Mutating an antibody against a GIY-YIG domain protein

The starting design is an antibody Fv directed at a GIY-YIG domain-containing protein from a marine sediment metagenome.

Target: MREKTFKNSPKGRSELPSRAGEYILLGKFGNEVYKGRTDNFRRKIKEHHYDKSKIFSYIKIKYGKEYNNDN

Starting design: VH: QVQLVQSGAEVKKPGASVKVSCKASGYTFTRYQNHWVRQAPGQRLEWMGWINVFTATTKYSQKFQGRVTITRDTSASTAYMELSSLRSEDTAVYYCAGYTYSPDEDDDKLYWGQGTLVTVSS VL: DIQMTQSPSTLSASVGDRVTITCRASQSVYSLLAWYQQKPGKAPKLLIYDAKNLYSGVPSRFSGSGSGTEFTLTISSLQPDDFATYYCQQAFRSARTFGQGTKVEIK

Here is the predicted structure of the unmutated complex.
């Protein structure tokens, strides 16, 4: 299992892996805005970025072999 | 206007428990993360734990694991922190702090309760 | 836990002085670093969030900089209301940790 954090910026979003796993969206105070699972971080975070009900500054992801068959 | 109002000061004997309340007003309580932080006299602020008020999911500081319990009552818009097996070194001001999530227009906000002095003495 | 170390522990200054306080994290916290002001008997007051952003209602003489492991709070021209203790706090992990504080005293 791997963990990594990305800034919610055009560059940060473009660096997200197209992999399955869990993620946490963090607001500007490090507060948890949303928590979820996906089969593709890059696609899902892009969806959240354009979802005006979700305002977040960072994305923390957890991924690895344990997430490959479950999302 | 959002406010966090904590219960009043308490004096406890070693071995007892204390339960501090943190009542929120002025926003939807279930969109609120509640953190608990304490400060012993002359010491730095020390994080104790948090609760996701919507899911009731908690996380506790390793130092307080097994002695701290954070709960909430959504109908009363109130979070609670209970610390058991009190010792003299637990004498401190206990604060609740809360993040509100406001996706409409504004930034999320951070609010602090006024603090609750808990004194543990024989 | 991520350890936060502030420098200096105590600072003597006069009104009008430029004051600089530094904070070091034991590992990267990205820009998820907050600065708080605290006066005796009061709850902490947020000054800076996300390393450099001024919180609502905070005077513009306060500014923050840094990322990763090294951060700075600056007061460009110290005012009488600014004599207080200042704390940095990482917000990268749920298990928040605070610096030991920097007391800014009148010279």
């Amino acid at each position: 299992m791997r963990e990594k954090t990305f800034k919610n910026s055009p560059k940060g979003r473009s660096e997200l892996p197209s992999r399955a796993g869990e993620y946490i969206l963090l607001g500007k105070f490090g507060n948890e805005v949303y928590k979820g699972r996906t089969d593709n971080f890059r696609r899902k975070i892009k969806e959240h970025h354009y979802d005006k009900s979700k305002i977040f500054s960072y994305i923390k992801i957890k991924y690895g072999k344990e997430y490959n068959n479950d999302n | 206007q959002v406010q966090l109002v904590q219960s009043g000061a308490e004096v406890k004997k070693p071995g007892a428990s204390v339960k501090v309340s943190c009542k929120a007003s002025g926003y939807t309580f279930t969109r609120y993360q509640n953190h608990w932080v304490r400060q012993a006299p002359g010491q730095r602020l020390e994080w104790m734990g948090w609760i996701n008020v919507f899911t009731a999911t908690t996380k506790y500081s390793q130092k307080f694991q097994g002695r701290v319990t954070i709960t909430r009552d959504t109908s009363a818009s109130t979070a609670y922190m209970e610390l058991s097996s009190l010792r003299s070194e637990d004498t401190a001001v206990y604060y609740c702090a809360g993040y509100t999530y406001s996706p409409d227009e504004d930034d999320d906000k951070l609010y602090w309760g006024q603090g609750t002095l808990v004194t543990v003495s024989s | 836990d991520i350890q936060m170390t502030q420098s200096p522990s105590t600072l003597s200054a006069s009104v009008g002085d430029r004051v600089t306080i530094t904070c070091r994290a034991s590992q990267s916290v990205y820009s998820l670093l907050a600065w708080y002001q605290q006066k005796p008997g009061k709850a902490p007051k947020l000054l800076i969030y996300d390393a450099k952003n001024l919180y609502s209602g905070v005077p513009s003489r306060f500014s923050g900089s840094g990322s990763g492991t090294e951060f700075t709070l600056t007061i460009s021209s110290l005012q009488p209301d600014d004599f207080a203790t200042y704390y940095c706090q990482q917000a990268f992990r749920s298990a928040r940790t605070f610096g030991q504080g920097t007391k800014v005293e009148i010279k």

Nothing here was measured: all structures and effects on binding are computed. Heavy- and light-chain residues carry the prefixes H: and L:, and target residues have none. Numbering runs sequentially along each chain, without a standard antibody scheme.

The Fv sits across a target loop and its neighboring strands. Phe29, in the loop, is surrounded by H:Tyr99, H:Asp108, L:Leu46, L:Tyr49 and L:Tyr55, while H:Gln33 rests on Glu32. On the strands, L:Tyr30 touches Thr5, L:Leu32 and L:Asp50 meet Tyr58, and L:Phe92 lies against Thr5 and Lys60. Each mutant is compared with its parent, the best design so far.

1. What does H:D108E do to a CDR-H3 position where aspartate packs on Phe29? The mutation is computed to be favorable, and the mutant becomes the parent. Glutamate lies along Gly27, Lys28 and Phe29 and hydrogen-bonds to the Lys28 backbone and to Asn31. H:Leu110 also reaches Phe29, although H:Tyr101 loses its Val33 contact and its hydrogen bonds to the Ser53 and Ile55 backbones. The extra methylene probably lets the same charge reach better partners in the loop.

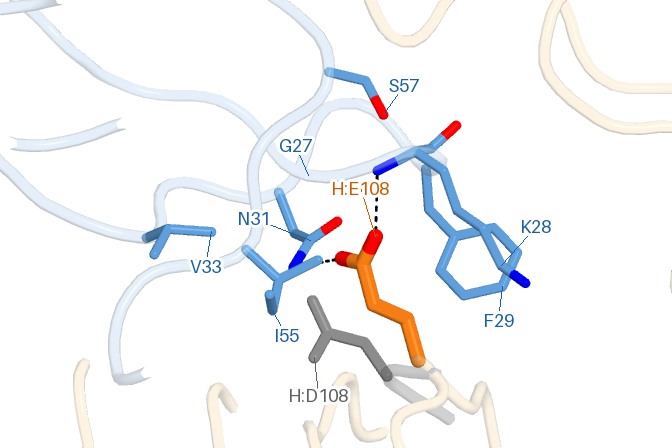
H:D108E beside Gly27, Lys28, Phe29 and Asn31, with the old side chain gray, the new one orange and target residues blue. Here and below, any dashes link polar atoms that lie close in one sampled model; some don't hold up in repeat predictions, and the text doesn't count them.

2. H:Tyr101, also in CDR-H3, now packs on Ile55. How does H:Y101D fare? It is computed to be strongly unfavorable and is dropped. Aspartate keeps no stable contact with the target, presumably because a short, charged side chain cannot replace a ring against a hydrophobic isoleucine.

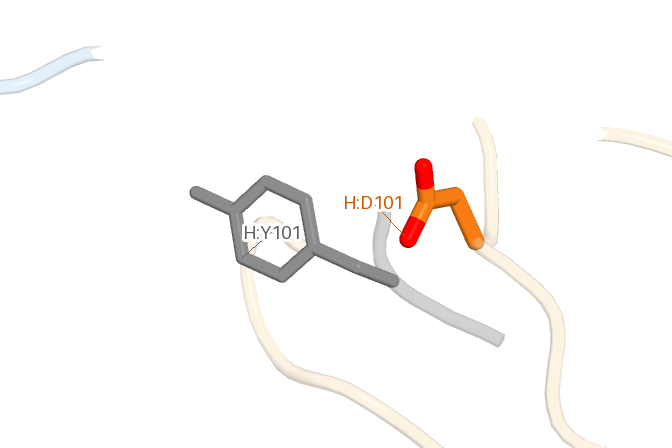
H:Y101D, with the old binder overlaid on the new pose and no target residue near enough to draw.

3. The framework residue L:Tyr49 lies against Lys28 and Phe29. What follows from L:Y49E? The computed effect is highly unfavorable, so the parent stands. The mutant's pose is too uncertain for its contacts to be read. Glutamate might seem a natural partner for lysine, but the likely cost is losing a ring that covers both Phe29 and the hydrocarbon stem of Lys28.

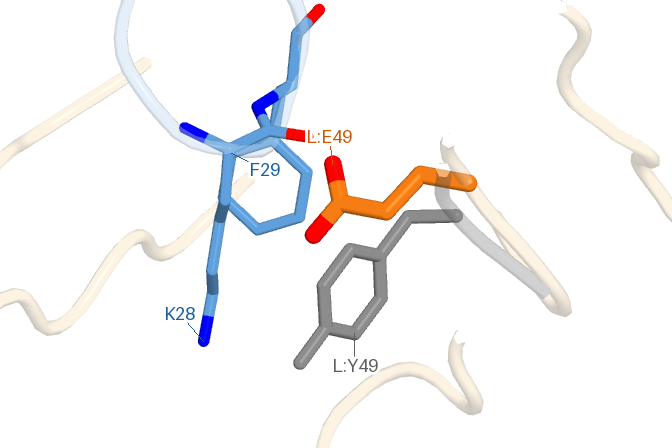
L:Y49E overlaid on the earlier design's pose, with Lys28 and Phe29.

4. In CDR-L1, L:Ser31 only grazes Tyr58. What is the effect of L:S31Y? This change is computed to be favorable and is carried forward. The new tyrosine packs on Lys7, and neighboring L:Tyr30 gains contacts with Phe6 and Lys7, including a hydrogen bond to the Lys7 backbone. The ring seems to help both by lying along the lysine and by settling its neighbor against the strand.

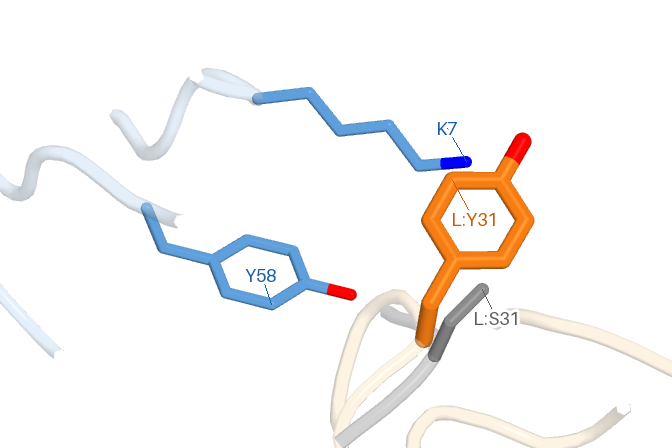
L:S31Y with Lys7 and Tyr58.

5. L:Tyr30 now packs on Thr5, Phe6, Lys7 and Tyr58, besides making that backbone hydrogen bond. What happens with L:Y30S? The mutant is computed to be very unfavorable and is set aside. Serine has no lasting contact with the target. It retains a hydroxyl, but apparently lacks both the reach to place it and the surface to cover the strand.

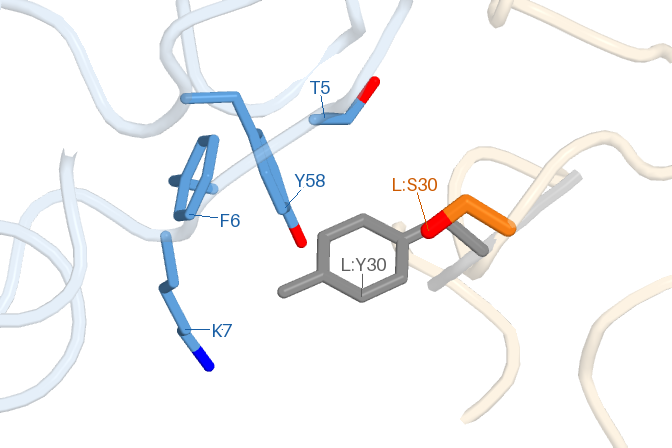
L:Y30S with Thr5, Phe6, Lys7 and Tyr58.

6. How does H:L110V affect the design, given that this CDR-H3 leucine packs on Phe29? The computed result is essentially neutral, and leucine stays. Valine still touches Phe29, which suggests that either branched hydrophobic side chain can line this side of the ring.

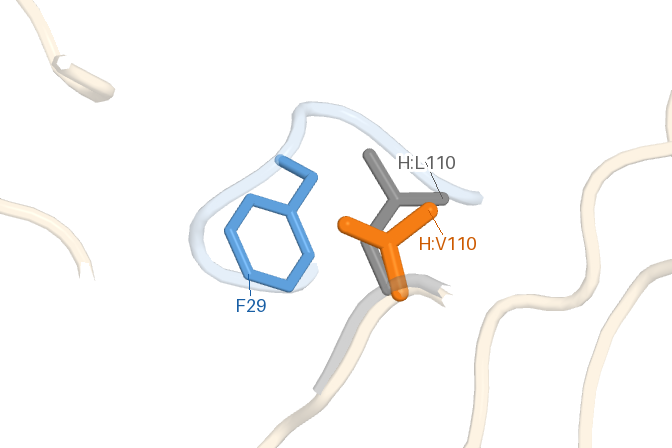
H:L110V beside Phe29.

7. What does L:Y30T do in place of the tyrosine spanning Thr5 to Lys7 and Tyr58? It is computed to be sharply unfavorable and is not kept. Threonine makes no steady contact. The heavy-chain contacts change too: H:Trp50 gains Glu32, while H:Arg31 loses Val33 and H:Gln33 loses Asn31 and Glu32. One more methyl group than serine is evidently no substitute for the ring.

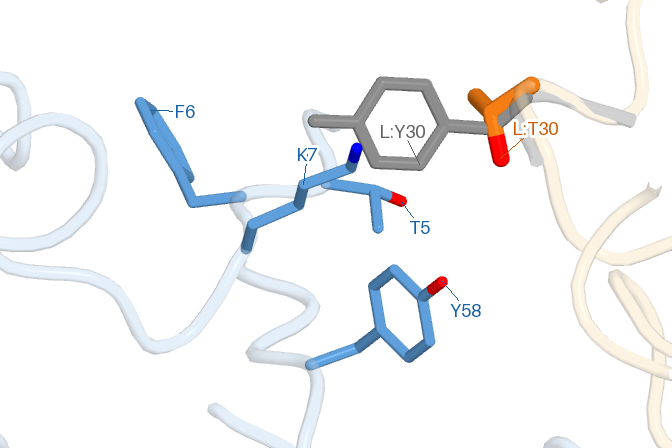
L:Y30T with Thr5, Phe6, Lys7 and Tyr58.

8. H:Trp50 in CDR-H2 just brushes Glu32. Where does H:W50Y leave the design? The mutation is computed to make little difference, and the parent is retained. Tyrosine touches Glu32 just as lightly, and H:Gln33 loses its packing on Asn31. With so little contact, the choice between these two rings probably matters little.

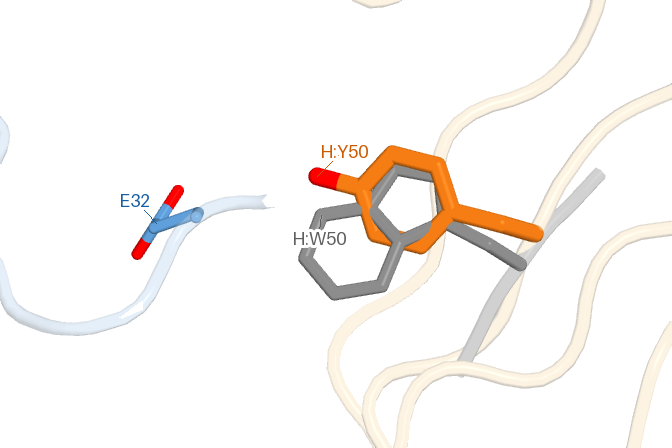
H:W50Y near Glu32.

9. L:Asp50 in CDR-L2 packs on Tyr58 and hydrogen-bonds to it. What comes of L:D50G? The computed effect is favorable, making this mutant the new parent. Glycine only skims Lys28 and Tyr58, and L:Arg96 loses a hydrogen bond to the Phe29 backbone, so the contacts do not explain the gain. One possibility is that stripping water from the carboxylate costs more than its hydrogen bond repays.

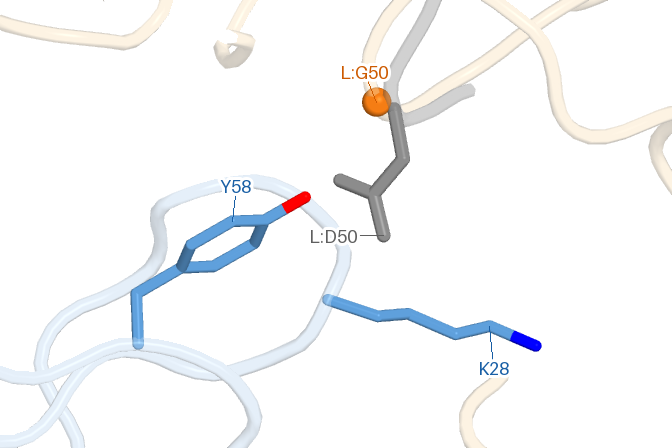
L:D50G with Lys28 and Tyr58.

10. With L:Tyr31 resting on Lys7, what does L:Y31W bring? It is computed to be about neutral, so tyrosine remains. Tryptophan spreads over Thr5, Phe6, Lys7 and Tyr58, and L:Arg96 regains its bond to the Phe29 backbone. However, L:Tyr30 gives up Phe6 and Lys7, backbone hydrogen bond included. The two rings appear to compete for the same surface, so one gains what the other loses.

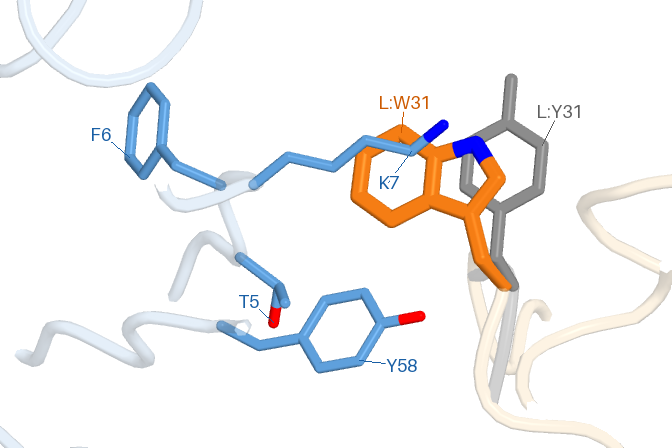
L:Y31W with Thr5, Phe6, Lys7 and Tyr58.

11. L:Gly50 makes only glancing contact with Lys28 and Tyr58. How does L:G50S compare? No real change is computed, and glycine is kept. Serine hydrogen-bonds to the Lys28 backbone and to Tyr58, and L:Tyr31 picks up Tyr58, yet these additions bring no net benefit. That glycine and serine do equally well fits the idea that the drawback of aspartate is its charge or size.

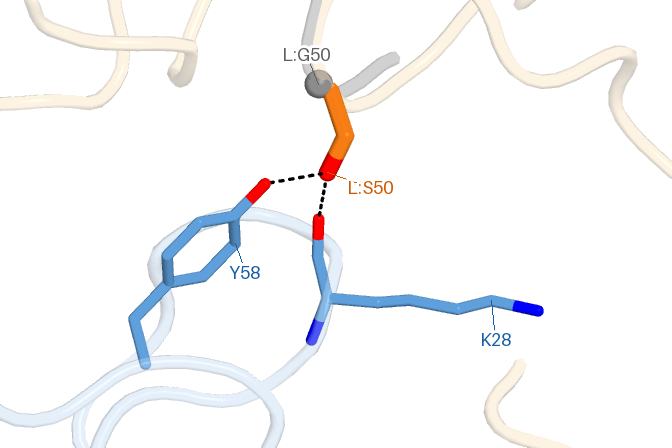
L:G50S with Lys28 and Tyr58.

12. What is the result of L:Y30E, which puts an acid where tyrosine covers Thr5, Phe6, Lys7 and Tyr58? The exchange is computed to be heavily unfavorable and is discarded. Glutamate packs on and hydrogen-bonds to Thr5 alone, and L:Phe92 loses its own Thr5 contact. No salt bridge forms with Lys7, and one polar link seems a poor return for the ring's broad coverage.

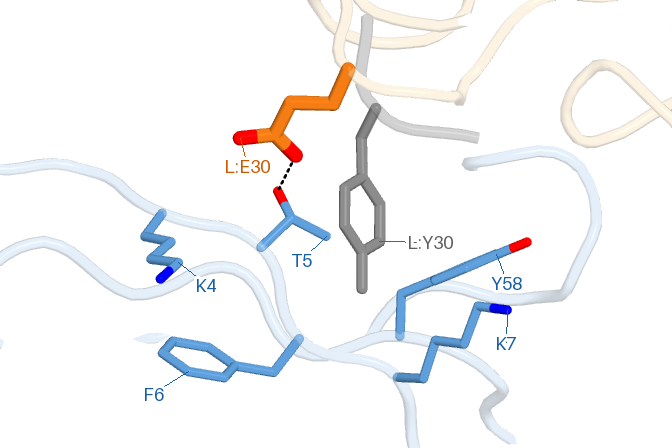
L:Y30E with Lys4, Thr5, Phe6, Lys7 and Tyr58.

13. L:Y31F removes the hydroxyl from the tyrosine lying on Lys7. How does the design respond? The computed outcome is practically unchanged, and the parent carries on. Phenylalanine packs on Lys7 too. Since tyrosine, tryptophan and phenylalanine perform alike, the aromatic surface is probably what counts here.

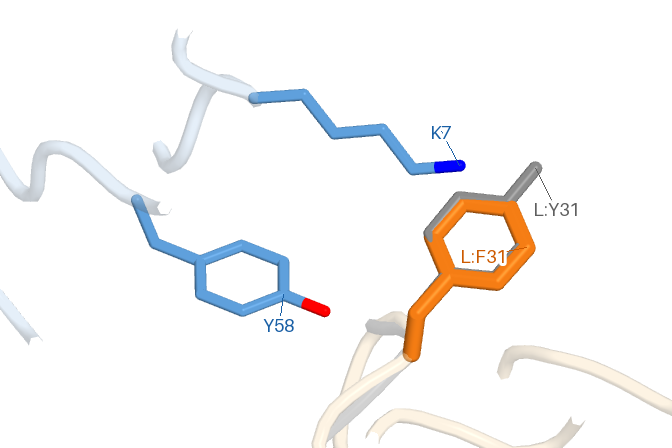
L:Y31F with Lys7 and Tyr58.

14. How does L:Y30R fare, with arginine replacing the ring against Thr5, Phe6, Lys7 and Tyr58? It is computed to be strongly unfavorable, and tyrosine stays. Arginine makes only a hydrogen bond to the Thr5 backbone, while L:Phe92 stops packing on Lys60. Small polar, acidic and basic replacements all do badly, which points to the loss of the ring as the common cause.

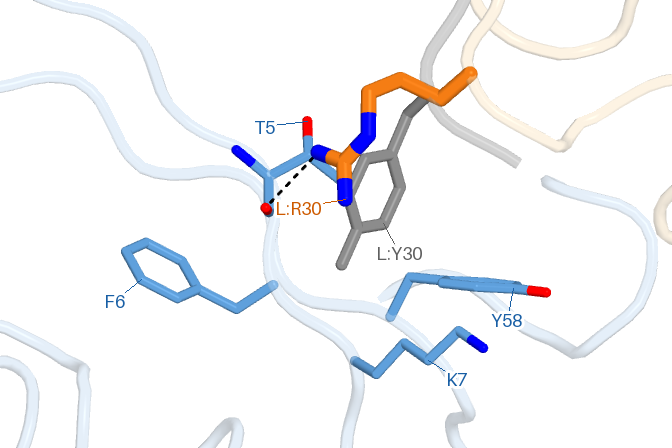
L:Y30R with Thr5, Phe6, Lys7 and Tyr58.

15. L:Lys52 in CDR-L2 sits close to the like charge of Lys7. What does L:K52R change? Its computed effect is negligible, so it is not adopted. Arginine has no consistent target contact. Both side chains are positive and neither packs on the target, which may explain the tie.

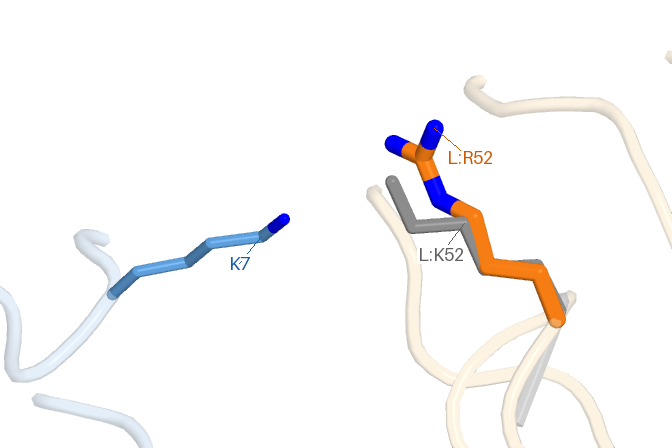
L:K52R near Lys7.

16. L:Tyr55 in CDR-L2 is one of the residues packed around Phe29. What happens with L:Y55V? The mutant is computed to be roughly level with the parent, which is retained. Valine has no steady target contact and L:Tyr49 loses a hydrogen bond to Lys28, while L:Arg96 recovers one to the Phe29 backbone. These changes may offset each other, or the other residues around Phe29 may simply suffice.

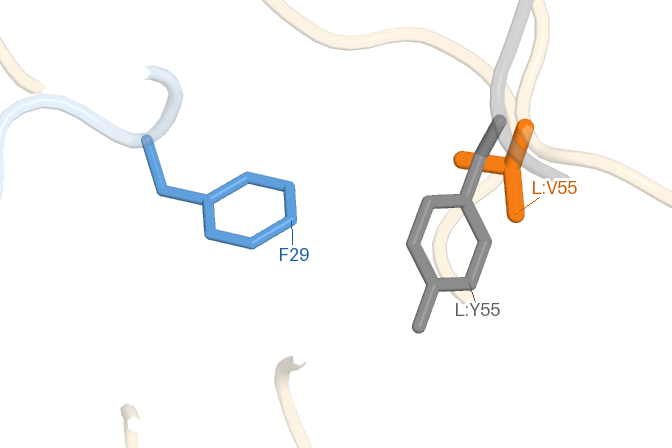
L:Y55V beside Phe29.

The best design is H:D108E + L:S31Y + L:D50G. Together these mutations are computed to be strongly favorable relative to the start, and the interface is predicted with confidence.

Final design: VH: QVQLVQSGAEVKKPGASVKVSCKASGYTFTRYQNHWVRQAPGQRLEWMGWINVFTATTKYSQKFQGRVTITRDTSASTAYMELSSLRSEDTAVYYCAGYTYSPDEDDEKLYWGQGTLVTVSS VL: DIQMTQSPSTLSASVGDRVTITCRASQSVYYLLAWYQQKPGKAPKLLIYGAKNLYSGVPSRFSGSGSGTEFTLTISSLQPDDFATYYCQQAFRSARTFGQGTKVEIK

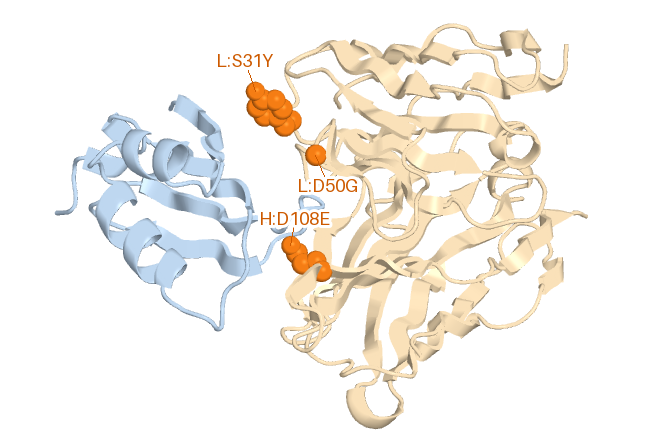
The whole final complex, with the target pale blue, the binder pale orange and the side chains that differ from the start as orange spheres.

The predictions favor a binder that covers two patches of this target. On the strand patch formed by Thr5, Phe6, Lys7 and Tyr58, they favor tyrosine at L:30 with an aromatic neighbor at L:31, where tyrosine, phenylalanine and tryptophan all serve. Beside Tyr58, L:50 is better as a small, uncharged glycine or serine than as aspartate.

On the loop around Lys28 and Phe29, they favor tyrosine at L:49 and glutamate at H:108, long enough to reach the Lys28 backbone. H:110 can be leucine or valine, and nearby H:Tyr101 should stay against Ile55. The final model also has salt bridges from H:Asp107 to Lys28 and from L:Arg93 to Glu3, plus L:Phe92 against Thr5 and Lys60, though no mutant tests these positions.

The substitutions tried at H:50, L:52 and L:55 make little predicted difference. The main thing to avoid is trading the tyrosines at L:30, L:49 or H:101 for charged side chains, or L:Tyr30 for a small polar one. Even beside this target's lysines, the predictions favor those rings over an added acid.